The target was a SIMPL domain-containing protein from Bacillales.

Target sequence: MFNPNAHQLSCNSFRVITVTGNGKVAVQPSYVELQLEVITEGKDVSKAQQENANIMNRVIQSILSLNIPRENIQTAAYNIVPNYDYIEGKQVFRGYEVTNALTVKVKDTSQVGTVIDTAVKNGANRVSGLQFKIENGEFYYQQALSIALHDAQMKAKTIAETMRLPMLPQPIEIVEESNAGPVLYKTVAMAEQNISTPIEQGQITISATLRVKFQY

Starting nanobody, numbered sequentially along its chain: QVQLVETGGGLVQPGGSLRLSCTASGFLDGLSSYNWVRQAPGKGLEWLSGIELLLDRTYYADSVKGRFTISRDNAKNTLYLQMNSLQPDDTAVYFCAKDSNGLTIGRALKRFDIWGQGTQVTVSS

Modelled complex:
């Protein structure tokens, strides 16, 4: 079995420095997204749906009263499914479950607890999809790319100087290999960690990775 | 998969107190809710209390508010339910349950995906 790429790489392989440059930017989250859910049940699906609508309207008004803009509140899901219990091995119909969910964007991350408490007080009974995010993620990724290229250039310079090359090697190929999205430092649940502080102390790390070939 | 084990049930006289423990086989997941639920003889499941660890919020059903207190000890991977002023209609099997995908509060019990085996609490003279 032949290596089909050997002839294409031979000249570059002999006089090439290939390095990986890494860049990271740490940014405070600028907003939180979450889902607020209202779940109602009943054998009469119309009554369960009406109860759900009434509760959800109350939840929405309570969130608006916290000065969250209406454009930051969007319907995420609406589902009706049958609900069964299993008693002594038998399936027993208990009624329908109506789930109504909103996606809420909270720009003041310190207010997230108040939003959740207010929604729950007004009838929300599940919170899900909680994610800490940043605005301008593209801008920070571009900064991470710049740092990654500089890191690669410094590595190549160090290698070239150690080899005592008469000239600094020039880049001939740059490959963007970063597939990492933002990483929240405090999203990992740990037994000894105080989760109540992640928002104030948490940072999102945006990373870029470049593989760079330098010709010498 | 995380396992939940309840302990601390038993016989108590009316007006008495008990503290239930729920020990997880791993660390307490900060992106989940942990809950106490009971089932009285011949009755359905009743949600009692929940805690979400991300923002350190606790929640109670109206039927137990002021009498029951949920708490945690992260070093021991354990949740507690302190039950005071117990009455005969508090007699039930008490379960610890987890919502791994969200912070369920109240009667949305189908969202709990991990349950303990339960511990019996009997309130009688």
């Amino acid at each position: 079995m032949f290596n089909p790429n050997a002839h294409q790489l031979s000249c570059n392989s002999f006089r090439v420095i290939t390095v990986t440059g890494n860049g990271k930017v740490a940014v405070q989250p600028s907003y939180v997204e979450l889902q607020l859910e209202v779940i109602t049940e009943g054998k009469d699906v119309s009554k369960a749906q009406q109860e759900n609508a009434n509760i959800m309207n109350r939840v929405i008004q309570s969130i608006l009263s916290l000065n969250i803009p209406r454009e930051n509140i969007q319907t995420a899901a609406y589902n009706i499914v049958p609900n069964y219990d299993y008693i002594e091995g038998k399936q027993v119909f208990r009624g329908y479950e109506v789930t109504n969910a909103l996606t809420v964007k909270v720009k003041d991350t310190s207010q997230v607890g108040t939003v959740i408490d207010t929604a729950v007080k007004n009838g929300a009974n599940r919170v899900s999809g909680l994610q800490f995010k940043i605005e301008n993620g593209e801008f920070y990724y571009q900064q991470a790319l710049s740092i990654a290229l500089h890191d690669a250039q410094m590595k190549a310079k160090t290698i070239a100087e150690t080899m005592r090359l008469p000239m600094l090697p020039q880049p001939i190929e740059i490959v963007e290999e970063s597939n990492a999205g933002p990483v929240l430092y405090k999203t990992v649940a740990m037994a000894e960690q105080n989760i109540s502080t992640p928002i104030e102390q948490g940072q999102i790390t945006i990373s870029a990775t470049l593989r760079v070939k330098f010709q010498y | 998969q995380v396992q939940l084990v309840e302990t601390g049930g038993g016989l108590v006289q009316p007006g008495g107190s008990l503290r239930l423990s729920c020990t997880a086989s791993g660390f307490l997941d900060g992106l989940s809710s942990y809950n106490w639920v009971r089932q009285a003889p011949g009755k359905g499941l009743e949600w009692l209390s929940g805690i979400e660890l991300l923002l350190d919020r606790t929640y109670y059903a109206d039927s137990v508010k002021g009498r029951f207190t949920i708490s945690r000890d992260n070093a021991k991977n354990t949740l507690y339910l302190q039950m005071n002023s117990l009455q005969p209609d508090d007699t039930a099997v008490y379960f610890c349950a987890k919502d791994s995908n969200g912070l369920t509060i109240g009667r949305a019990l189908k969202r709990f995906d991990i349950w303990g085996q339960g511990t019996q609490v009997t309130v009688s003279s």

All structures and outcomes were computed, not measured by experiment.

Against the target, the variant with D29T in CDR1 and G102F in CDR3 was predicted to perform worse than the starting design. Binder Asp29 had had no steady partner, while Gly102 had grazed target Arg126, Val127 and Ser128. The variant could not be placed reliably, perhaps because a phenyl ring did not fit beside that strand, though either substitution could have been responsible.

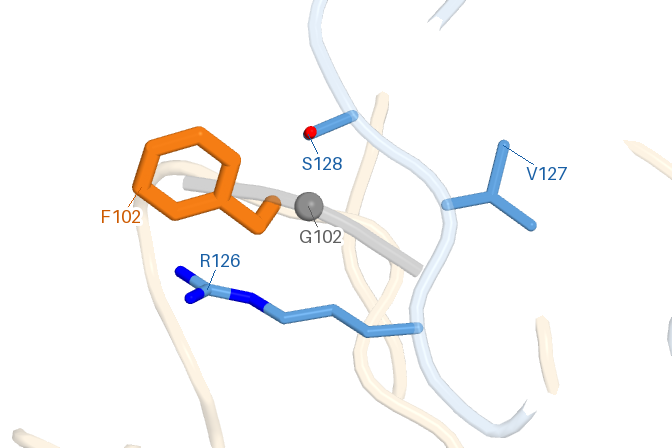
G102F beside target Arg126, Val127 and Ser128, with the old side chain gray, the new one orange and target residues blue. These views use one predicted model apiece and draw its polar contacts as dashes; the discussion ignores those that don't recur across predictions.

The binder with R111G in CDR3 was a stronger predicted hit than the starting design, and the substitution was kept. Arg111 had formed a salt bridge with target Glu97 and a hydrogen bond to Thr99, but had also pressed against the target's positive Arg126. Glycine only brushed that residue, so relief from charge repulsion may have outweighed the lost bonds. As the pose shifted, binder Leu45 gained a backbone hydrogen bond to target Arg94 and binder Leu55 met target Ile116, while binder Leu54 left target Phe132.

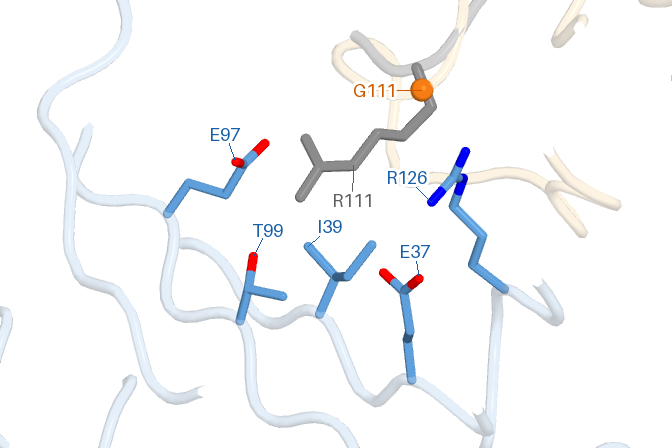
R111G among target Glu37, Ile39, Glu97, Thr99 and Arg126.

N101H with L103I, both in CDR3, was predicted to make binding stronger, and this became the best design so far. Histidine kept asparagine's light contact with target Arg126, Ser128 and Gly129. Isoleucine preserved the backbone hydrogen bond to target Val127 but lost leucine's packing against it. The pose moved again, and the contacts did not explain the gain.

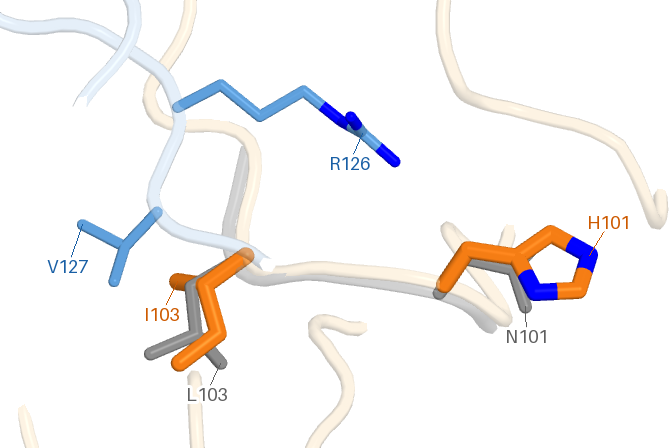
L103I and N101H beside target Arg126 and Val127.

The variant with L31Y in CDR1 and G106S in CDR3 showed a large loss in computed affinity. Both positions had made only glancing contacts, whereas Tyr31 now lay against target Leu130, Lys186 and Met190, and Ser106 against target Arg126. In the shifted pose, however, binder Ile105 lost both its packing with target Val120 and its backbone hydrogen bond to Asn125. The added contacts may have displaced more valuable ones.

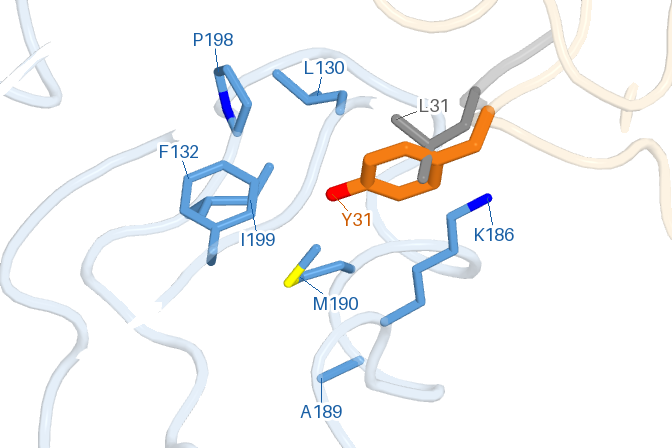
L31Y with target residues including Leu130, Lys186 and Met190.

Compared with the best design so far, R57L in CDR2 with G102S was modelled as far weaker. No dependable pose emerged. Leucine could not replace the salt bridge from binder Arg57 to target Asp117, and even serine may have crowded the strand that binder Gly102 faced.

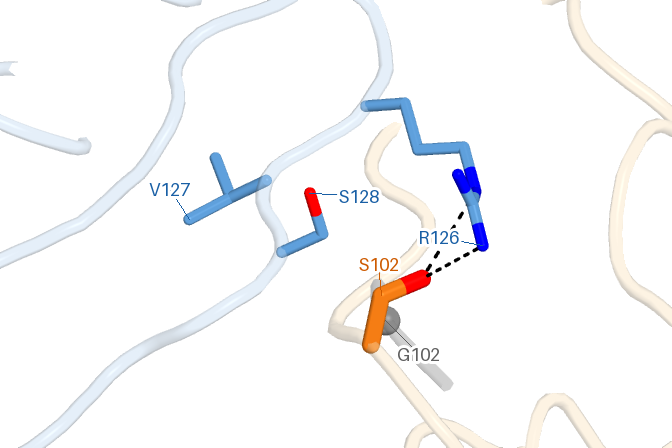
G102S beside target Arg126, Val127 and Ser128.

The variant pairing D29W with K110R in CDR3 was predicted to perform far worse than the best design so far, and its placement was uncertain. Binder Lys110 had rested against target Glu97, while Asp29 had lacked a steady contact. Arginine kept the positive charge, so added bulk or an altered loop shape was a possible cause.

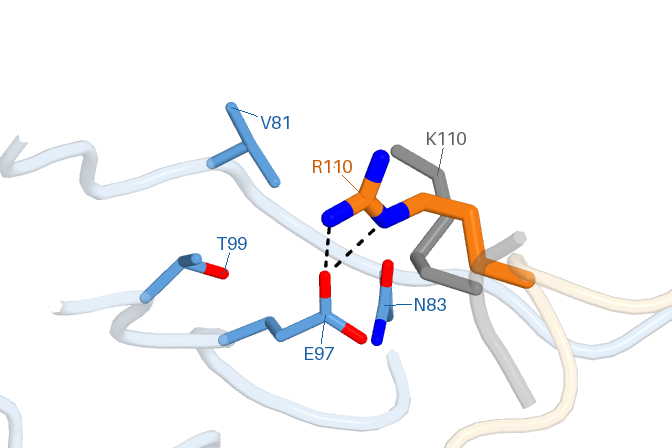
K110R among target Val81, Asn83, Glu97 and Thr99.

The binder with L31G in CDR1 and F112L in CDR3 was a stronger predicted hit, and both substitutions were carried forward. Gly31 gave up leucine's faint contact with target Leu130, and binder position 112 had no steady partner before or after. The pose shifted, which suggested an indirect effect on the loops, but no contact accounted for the gain.

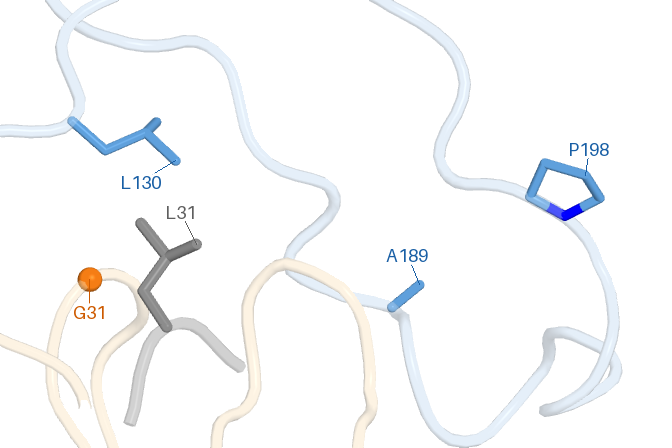
L31G near target Leu130, Ala189 and Pro198.

I103E in CDR3 was predicted to make binding far weaker. Binder Ile103 had shared a backbone hydrogen bond with target Val127, and the variant had no reliable pose. Glutamate has the same backbone groups, so the problem probably lay in its side chain, which is costly to bury and less inclined to form a strand.

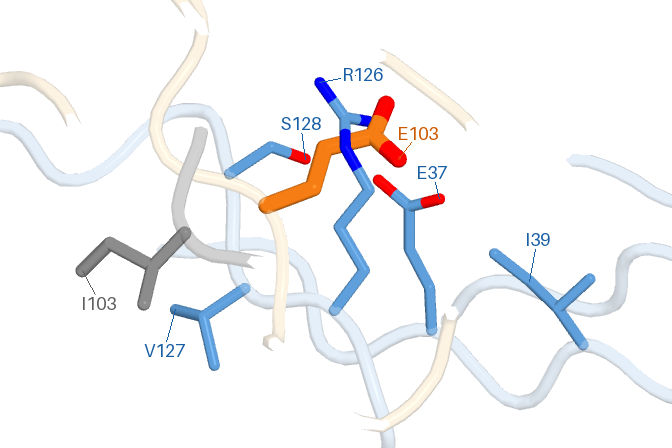
I103E laid onto the earlier design's pose, near target Glu37, Ile39, Arg126, Val127 and Ser128.

The variant with G30A in CDR1 and Y59F in CDR2 showed a loss in computed affinity. Ala30 lost glycine's slight contact with target Lys186, and Phe59 only skimmed target Val120, where tyrosine had packed. Binder Leu55 also left target Ile199. The hydroxyl may have helped seat the ring, although its effect was not isolated.

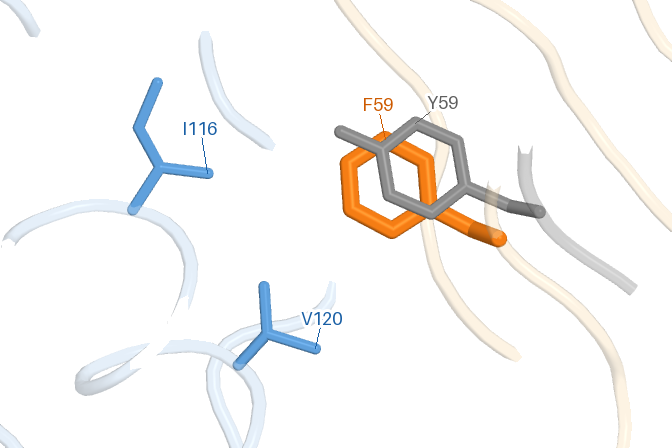
Y59F beside target Ile116 and Val120.

Relative to the best design so far, R57Y in CDR2 with T104Y in CDR3 was modelled as far weaker. Tyr57 lay against target Ile116 and Asp117, replacing the salt bridge with a hydrogen bond. Tyr104 leaned on target Ile39 and Arg126, whereas threonine had only grazed Asn125 and Arg126. The pose shifted, breaking the links from binder Leu45 and Arg107 to target Arg94 and Glu51, respectively. Extra aromatic packing apparently did not repay the lost polar interactions.

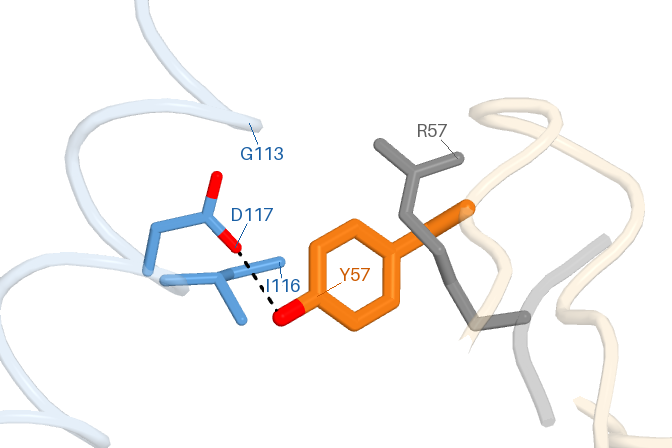
R57Y beside target Gly113, Ile116 and Asp117.

Against the target, the I105V variant in CDR3 was predicted to perform on par with the best design so far and was not kept. Valine, also branched and hydrophobic, preserved the packing with target Val120 and Asn125 and the backbone bond to Asn125. Binder Leu55 lost some packing and Arg107 its salt bridge, without evident cost.

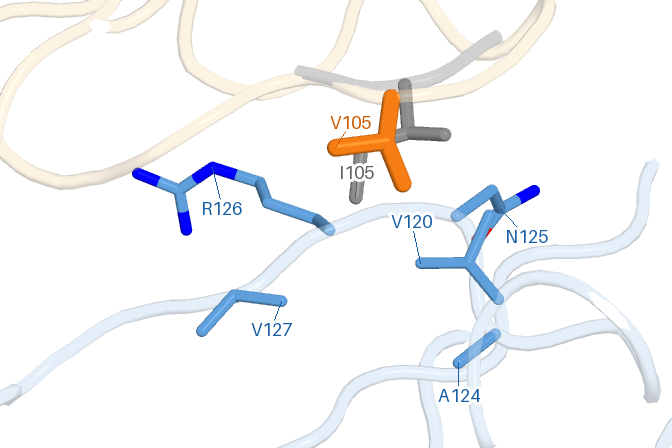
I105V among target Val120, Ala124, Asn125, Arg126 and Val127.

The binder with A108V in CDR3 was a comparable predicted hit, so alanine stayed. Both side chains sat against target Ile39, suggesting room for a slightly larger hydrophobic group. Binder Leu55 and Arg107 again parted from target Ile199 and Glu51, so those contacts appeared dispensable.

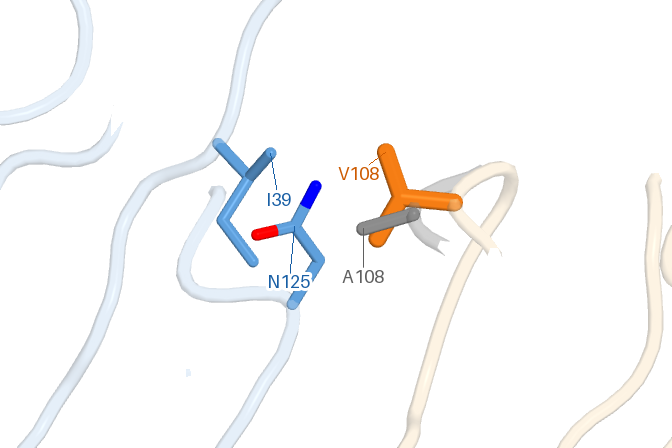
A108V beside target Ile39 and Asn125.

R57K in CDR2 with L109V in CDR3 was predicted to make binding far weaker. Lysine retained the salt bridge to target Asp117, while Val109 lost only leucine's light touch on target Arg94. Binder Ile103 gained packing with target Val127, and binder Leu55 left target Ile199. These small changes did not explain so large a drop.

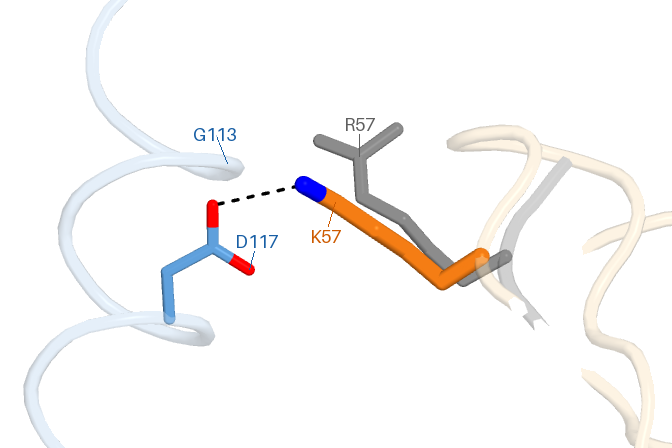
R57K beside target Gly113 and Asp117.

The variant with L55G in CDR2 and K110T in CDR3 showed a loss in computed affinity. Leu55 had nestled against target Gly113, Ile116 and Ile199, but glycine merely brushed Pro198. Thr110 scarcely reached target Ile39 and Glu97, and binder Arg107 lost its salt bridge. Shortening either side chain, or both, plausibly removed useful packing.

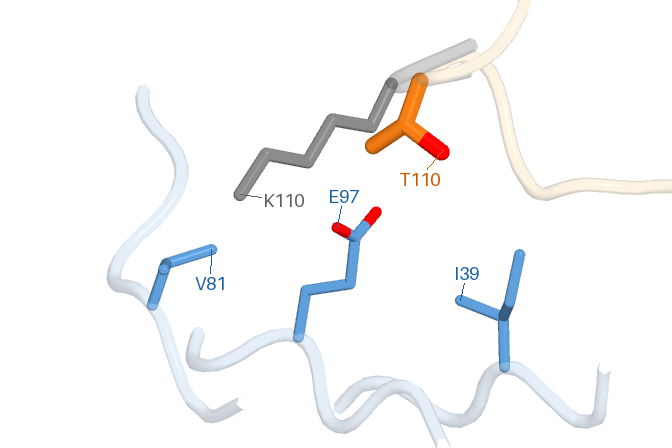
K110T among target Ile39, Val81 and Glu97.

Compared with the best design so far, R57Y with G102Q was modelled as far weaker and could not be positioned with confidence. It removed the charge that paired with target Asp117 and added a side chain facing the target's Arg126 to Ser128 strand. Either might have unseated the binder.

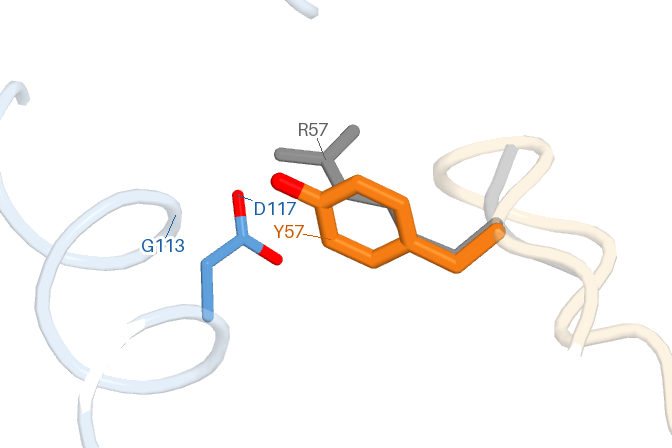
R57Y laid onto the earlier design's pose, beside target Gly113 and Asp117.

The variant with D56N in CDR2 and G102N was predicted to perform far worse than the best design so far, again without a reliable pose. Binder Asp56 had made no steady contact, so suspicion fell on Gly102, which had grazed the target strand. Every variant replacing that glycine lacked a dependable pose, although each carried a second substitution.

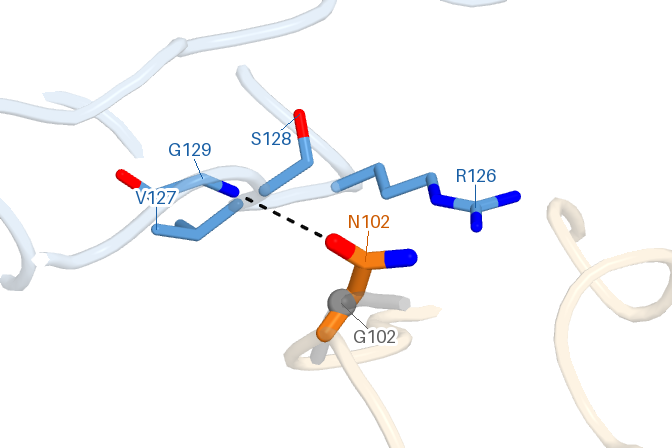
G102N beside target Arg126, Val127, Ser128 and Gly129.

The best design overall carried L31G, N101H, L103I, R111G and F112L. It was predicted to bind far better than the start, with moderate confidence in its modelled interface.

Final sequence: QVQLVETGGGLVQPGGSLRLSCTASGFLDGGSSYNWVRQAPGKGLEWLSGIELLLDRTYYADSVKGRFTISRDNAKNTLYLQMNSLQPDDTAVYFCAKDSHGITIGRALKGLDIWGQGTQVTVSS

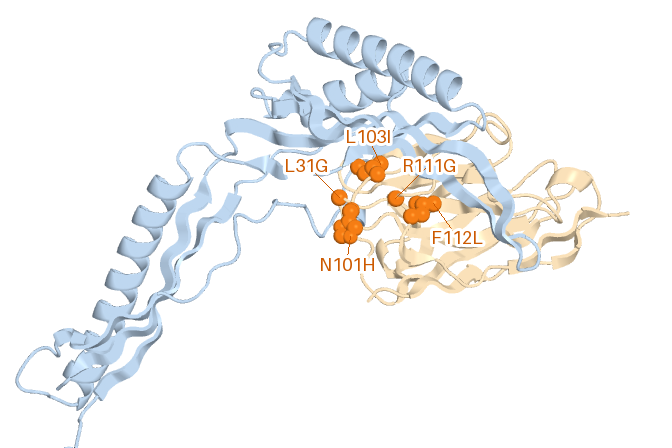
The final complex, with the target pale blue, the binder pale orange and side chains that differ from the start as orange spheres.

The predictions favored a binder whose CDR3 ran along the target strand, with positions 103 and 105 forming backbone hydrogen bonds to target Val127 and Asn125. This went with an uncharged, hydrophobic residue at 103, isoleucine or valine at 105 against target Val120, and alanine or valine at 108 against target Ile39. Near target Arg126, the favored design offered a negative partner in Asp99 and had glycine instead of arginine at 111. In CDR2, it used leucines at 54 and 55 for hydrophobic packing, Arg57 to pair with target Asp117, and Tyr59 against target Val120.

The clearest things to avoid were arginine at binder position 111 and glutamate at 103. Paired substitutions also argued, less directly, against adding a side chain at 102, replacing Asp29, Arg57 or Lys110, and putting tyrosine at 31 or 104. Extra contacts alone did not ensure better predicted binding, and some of the gains came with smaller side chains.